Tuning a minibinder against a Bacillales phosphatase domain

The target is a phosphotyrosine protein phosphatase I domain-containing protein from Bacillales: MKKILFVCTGNTCRSPMAEAIFNAKTGETFEAKSAGIFAAQGSSASPQAIQVLKEKDIDFSHSSRILDRDLLEWADVILTMTSGHKQVIKQQYPNVAEKVHVLQQFVDIDSDLVDISDPYGGSVSIYRQTSGEIESAINKLIVQLTKS

The starting design is a 75-residue minibinder: DDAKDAQLMKEIIALGRKYFDKGIKDKKMLEKLMKLTAKRIEELKKNPTPKNKAKVYFFGLFYSIMLTIYKENYP

Predicted complex (target, then binder):
Amino acid sequence: MKKILFVCTGNTCRSPMAEAIFNAKTGETFEAKSAGIFAAQGSSASPQAIQVLKEKDIDFSHSSRILDRDLLEWADVILTMTSGHKQVIKQQYPNVAEKVHVLQQFVDIDSDLVDISDPYGGSVSIYRQTSGEIESAINKLIVQLTKS
Amino acid sequence: DDAKDAQLMKEIIALGRKYFDKGIKDKKMLEKLMKLTAKRIEELKKNPTPKNKAKVYFFGLFYSIMLTIYKENYP
């Protein structure tokens, strides 16, 4: 079973949505978790993220996780929301560098849009837009994972 | 104090959002938060309850990442 780790800054907005959408689409075929580089341990996902997931018929209970060595080693593939996240992880944890990729670039090497936008502080409408970017990337990700 | 520790974490998260997601480099805020985090780690080590040991671990992770950001941007 391939294990996927989604990473953003705080693990309350983008990476929880990625985890929830991925697991909803793949069931028990794969396993996804999420974490934040600067996360408060045990926080809920933002209300806007929960609402957007509910609009997609996804009931999601989230407890934020700080990114650590155990999570990085648990993962077969580490997918970051931005290039900055990837750069810091590779520098801090060089032994996992081969597993770390920016989500948008992993699924579309020629993408002009490298980073998934941060909806933090925005309206539900901004969260819907971000979740659409994430879902599009996840659909491509699932195709790529099922080819191997 | 849990409330002060939560506020420090919120400020570090906010700095991270600016850096990772907007490309905003705030050297003074980074230096300030690194100093506050290091000071708080030393205070917590003086009374090493299980709760305080857990805080030292998490603040240590934060400090290590902030130091990496600092070295990448301000050699």

The binder's first and third helices lie across target loops carrying I37, F38 and I66, and a target helix carrying H85, V88 and Q92. Target R14 and D118 add charge nearby. All structures and binding outcomes here are computed, not measured. Each design modifies the incumbent, the best design so far, and residues belong to the binder unless marked as the target's.

Would swapping the starting design for I13W+F20N improve predicted binding? No, it is a large setback. Originally, I13 touches target F38, while F20 nestles among target T9, I37, F38, G84, H85 and V88. The variant cannot be placed reliably, so contacts offer no explanation, and neither substitution can be blamed alone.

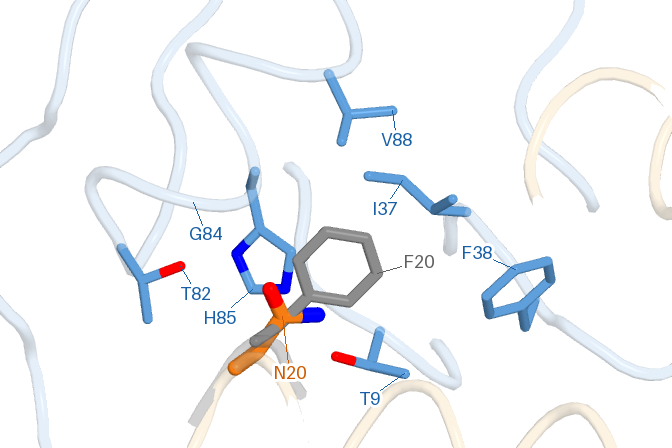
F20N laid onto the earlier pose, with the old side chain gray, the new one orange and target residues, including I37, F38 and H85, blue. These views use one predicted model apiece and draw its polar contacts as dashes; some don't hold up in repeat predictions, and the text doesn't count them.

Might F20T be expected to bind more poorly? Yes, much more poorly. Threonine hydrogen-bonds to target T9, makes a backbone hydrogen bond with target T82 and still touches target H85, but it loses target I37, F38, G84 and V88. The polar bonds apparently cannot replace that hydrophobic packing.

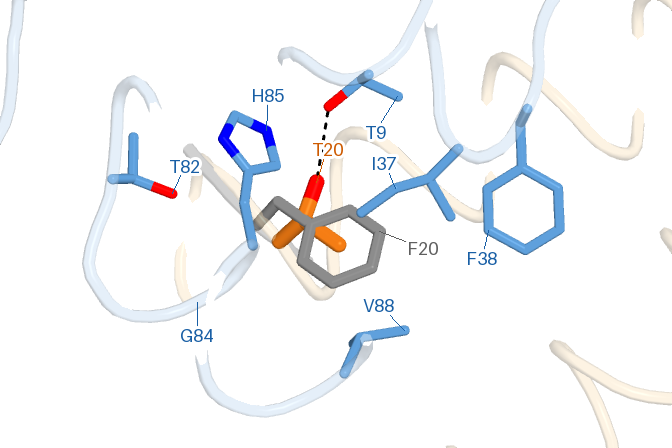
F20T beside target T9, T82 and H85.

Is F20L predicted to be the better binder? No, it is comparable, and the starting design stays. Leucine keeps the ring's contacts with target I37, F38, H85 and V88 and adds a backbone hydrogen bond with target T82. This pocket seems to need nonpolar bulk, though not necessarily an aromatic ring.

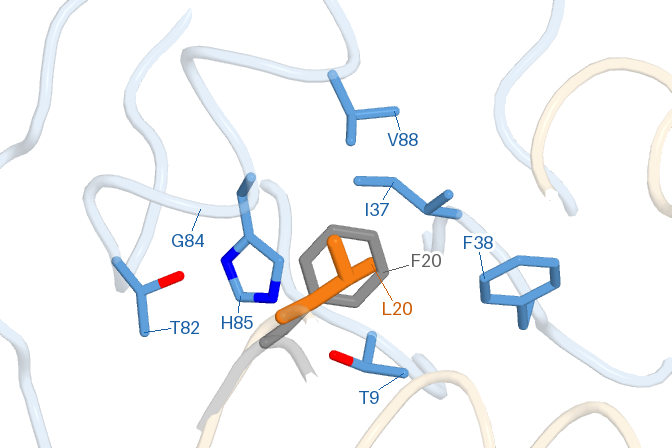
F20L among target I37, F38, H85 and V88.

Does R17F leave predicted binding unchanged? No, it goes down. Phenylalanine still rests against target T9 and Y120, but gives up arginine's salt bridge to target D118 and hydrogen bond to target T12. This polar corner probably rewards charge pairing more than plain bulk.

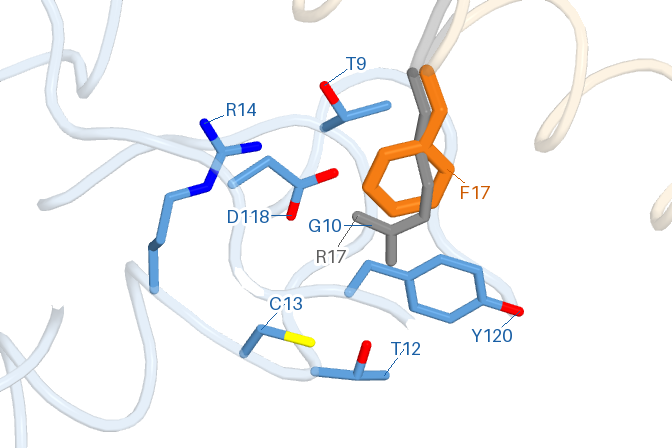
R17F near target T12, D118 and Y120.

What does E72M mean for binding? The prediction is enhanced binding, and this design becomes the incumbent. Glutamate hydrogen-bonds to target Q87, whereas methionine lies along target Q87, V88 and Q91. A flexible nonpolar chain may better cover the valine and the glutamines' carbon stems. Elsewhere, Y57 gains a hydrogen bond to target D68.

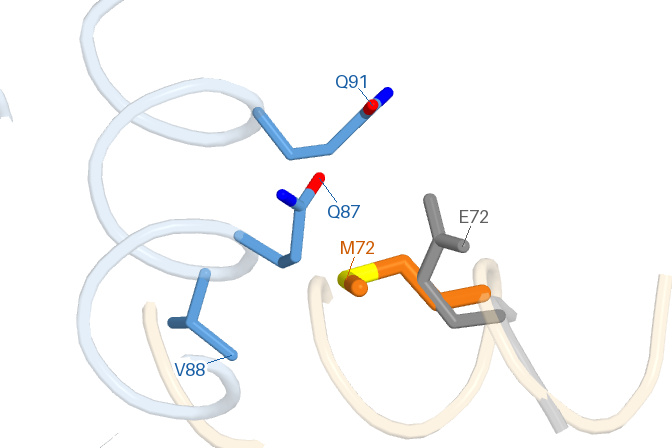
E72M against target Q87, V88 and Q91.

Would adding F20L to this new incumbent improve it? No, the predicted change is lateral, so F20 stays. Leucine loses target G84 but again holds target I37, F38, H85 and V88, which likely preserves what matters in the pocket.

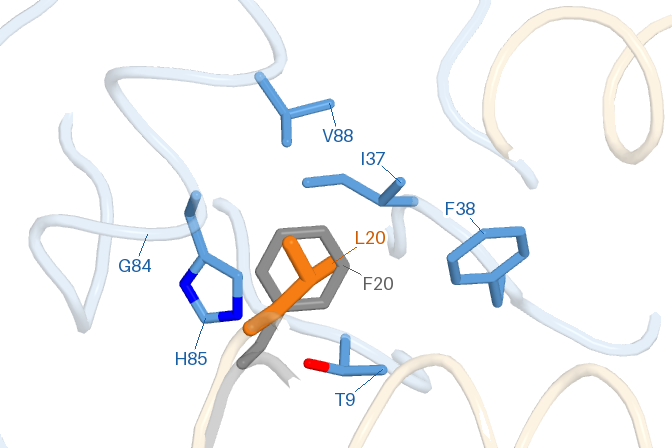
F20L with target I37, F38, G84, H85 and V88.

Might F20Q be expected to weaken binding? Yes, far poorer binding is expected. Glutamine hydrogen-bonds to the backbone of target G84 and touches target H85, but abandons target I37, F38 and V88. As with threonine, a polar side chain seems a poor match for these greasy neighbors.

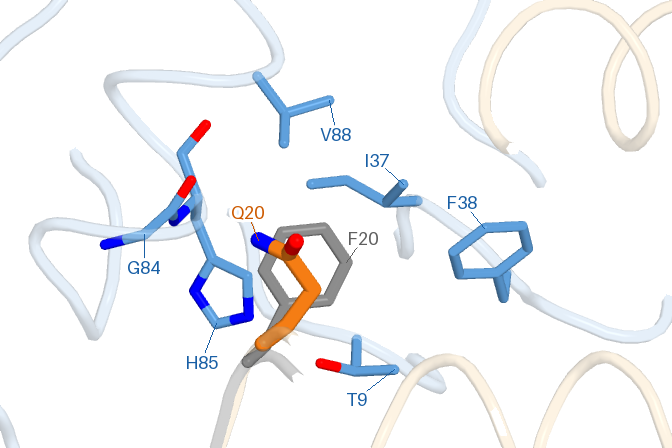
F20Q near target F38, G84 and H85.

Is I65H predicted to bind better? Yes, and it joins E72M in the incumbent. Isoleucine sits against target I37, F38, V88 and Q92. Histidine keeps the first two, reaches target L67, and hydrogen-bonds to target Y93 and the backbone of target I37. Polarity plausibly pays here because the ring finds partners while retaining hydrophobic contact.

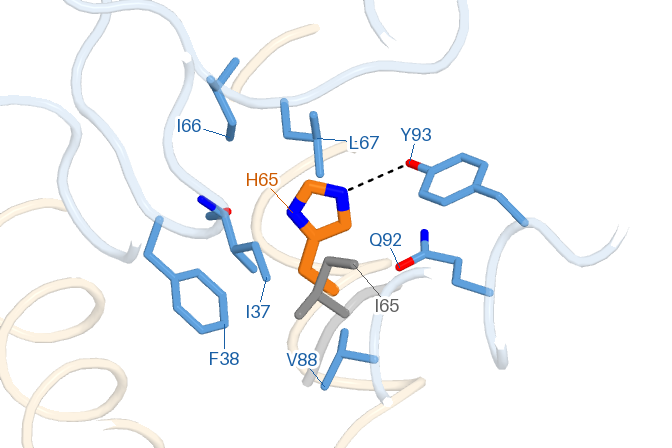
I65H among target I37, F38, L67 and Y93.

Does I69G leave binding unchanged? No, predicted binding falls sharply. In the incumbent, I69 covers target F38 and V88, while the variant has no dependable bound structure to inspect. Glycine removes that side chain and tends to loosen helices, and either effect could contribute.

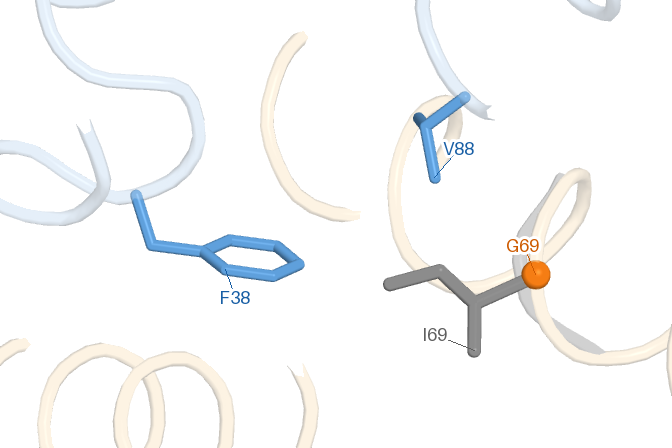
I69G laid onto the earlier pose, beside target F38 and V88.

What is the consequence of F20L+F58N? Predicted binding is enhanced, and both substitutions are carried forward. L20 keeps the main pocket contacts and adds its backbone hydrogen bond with target T82. N58 trades phenylalanine's packing against target Q41 and I66 for hydrogen bonds to the backbone of target A39 and Q41. D21 also gains a hydrogen bond to target H85. Although F20L is neutral in earlier backgrounds, neither substitution is tested alone in this one, so the gain belongs to the pair.

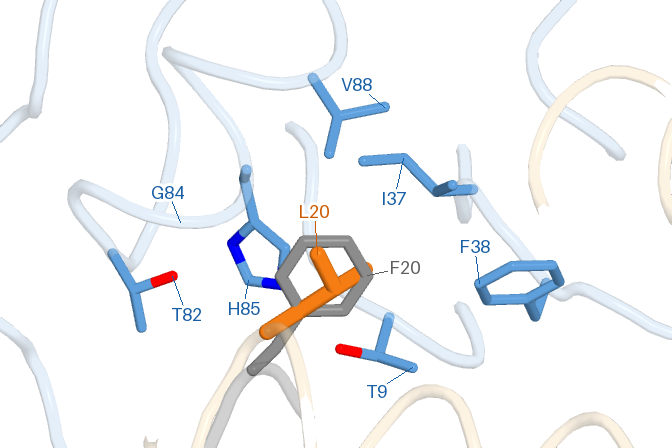
F20L amid target I37, F38, T82, H85 and V88.

Would swapping the incumbent for I12M improve predicted binding? No, it is a sideways move. Isoleucine leans on target F38, which methionine only grazes. With several other binder residues surrounding that ring, this contact may be dispensable.

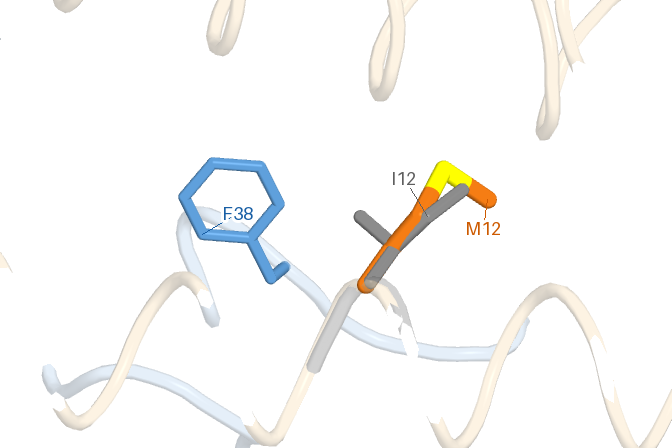
I12M next to target F38.

Might M72L be expected to bind more poorly? No, similar binding is expected, and M72 stays. Leucine covers target Q87, V88 and Q91 just as methionine does, suggesting that either nonpolar shape suits this stretch of helix.

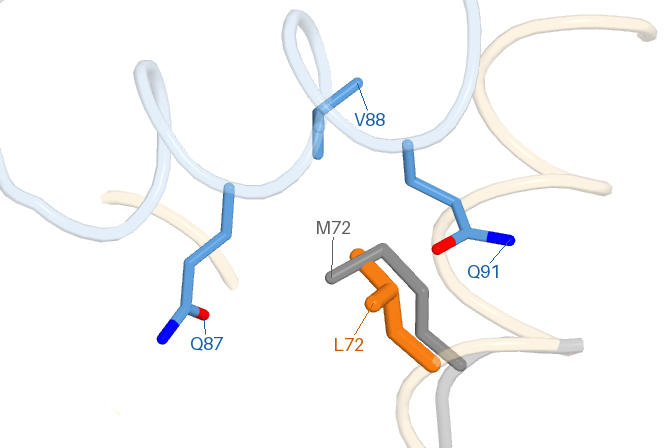
M72L alongside target Q87, V88 and Q91.

Is F62M+H65Y predicted to be the better binder? No, it is comparable and is not kept. M62 holds target F38 but loses target A39 and I66. Y65 retains the hydrogen bond to target Y93, shifts its backbone partner from target I37 to target L67, and adds contact with target I66 and Q92. The substitutions could each be neutral or could offset one another.

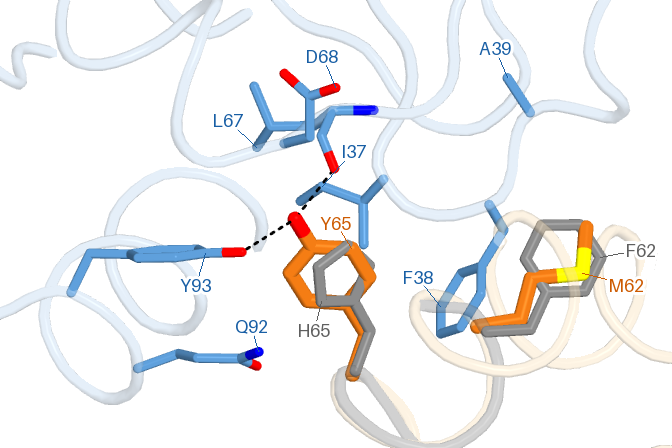
F62M+H65Y with target I37, F38, L67 and Y93.

Does I13E leave predicted binding unchanged? Yes, essentially, so I13 stays. Isoleucine touches target F38, while glutamate meets target G10 instead. Having room to point away from the ring may be why a charge is tolerated.

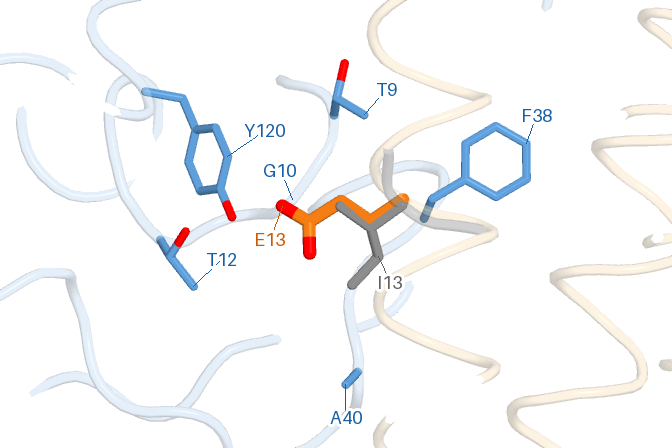
I13E near target G10 and F38.

What does L61F do to binding? It is predicted to be about unaltered, and the incumbent holds. Both side chains rest on target I66 and D68, so the larger ring appears to find nothing extra to grip.

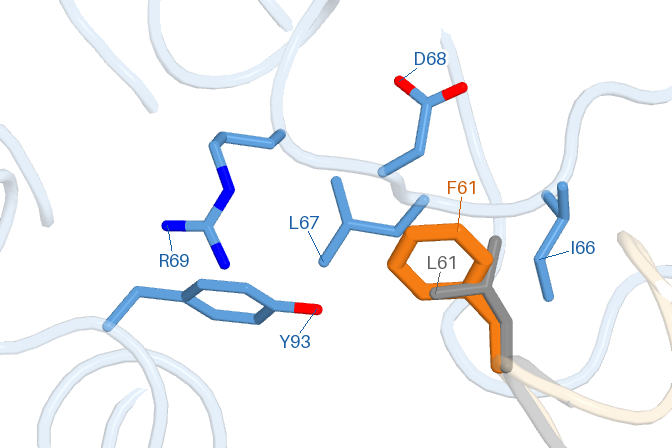
L61F beside target I66 and D68.

Would swapping the incumbent for Y57R be an improvement? No, the prediction is a lateral change. Tyrosine touches target I66 and hydrogen-bonds to target D68, whereas arginine forms a salt bridge with that aspartate. The two arrangements seem to be worth about the same.

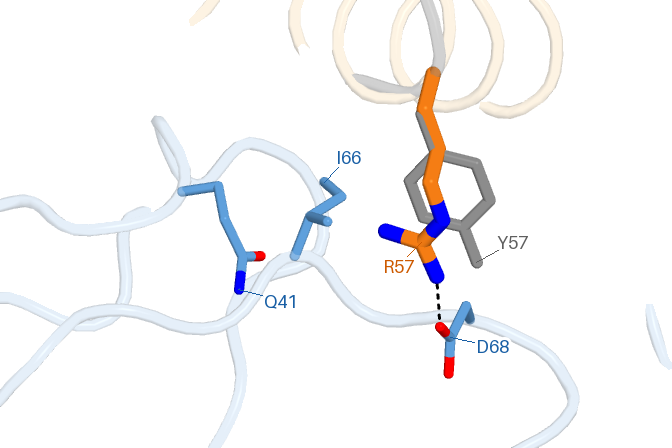
Y57R near target I66 and D68.

The best design overall is F20L+F58N+I65H+E72M, which has a confidently modelled interface and is predicted to bind far better than the start: DDAKDAQLMKEIIALGRKYLDKGIKDKKMLEKLMKLTAKRIEELKKNPTPKNKAKVYNFGLFYSHMLTIYKMNYP

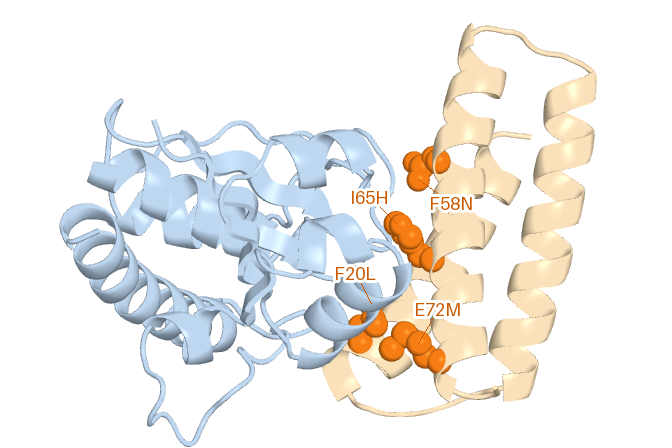
The whole final complex, with the target pale blue, the binder pale orange and side chains that differ from the start as orange spheres.

The predictions favor a binder that buries target I37, F38 and V88 under nonpolar side chains. That means leucine or phenylalanine at position 20, isoleucine retained at 69, and methionine or leucine at 72 along the target helix.

Around that core, they favor polar groups with definite partners: arginine at 17 for target D118, and histidine at 65 for target Y93 and the nearby loop backbone, with tyrosine comparable when paired with M62. Asparagine at 58 is favored in combination with L20. Positions 12, 13, 57 and 61 tolerate the alternatives tried, without predicted gain. The changes to avoid are a polar side chain at 20, glycine at 69, and trading the salt bridge at 17 for an aromatic ring.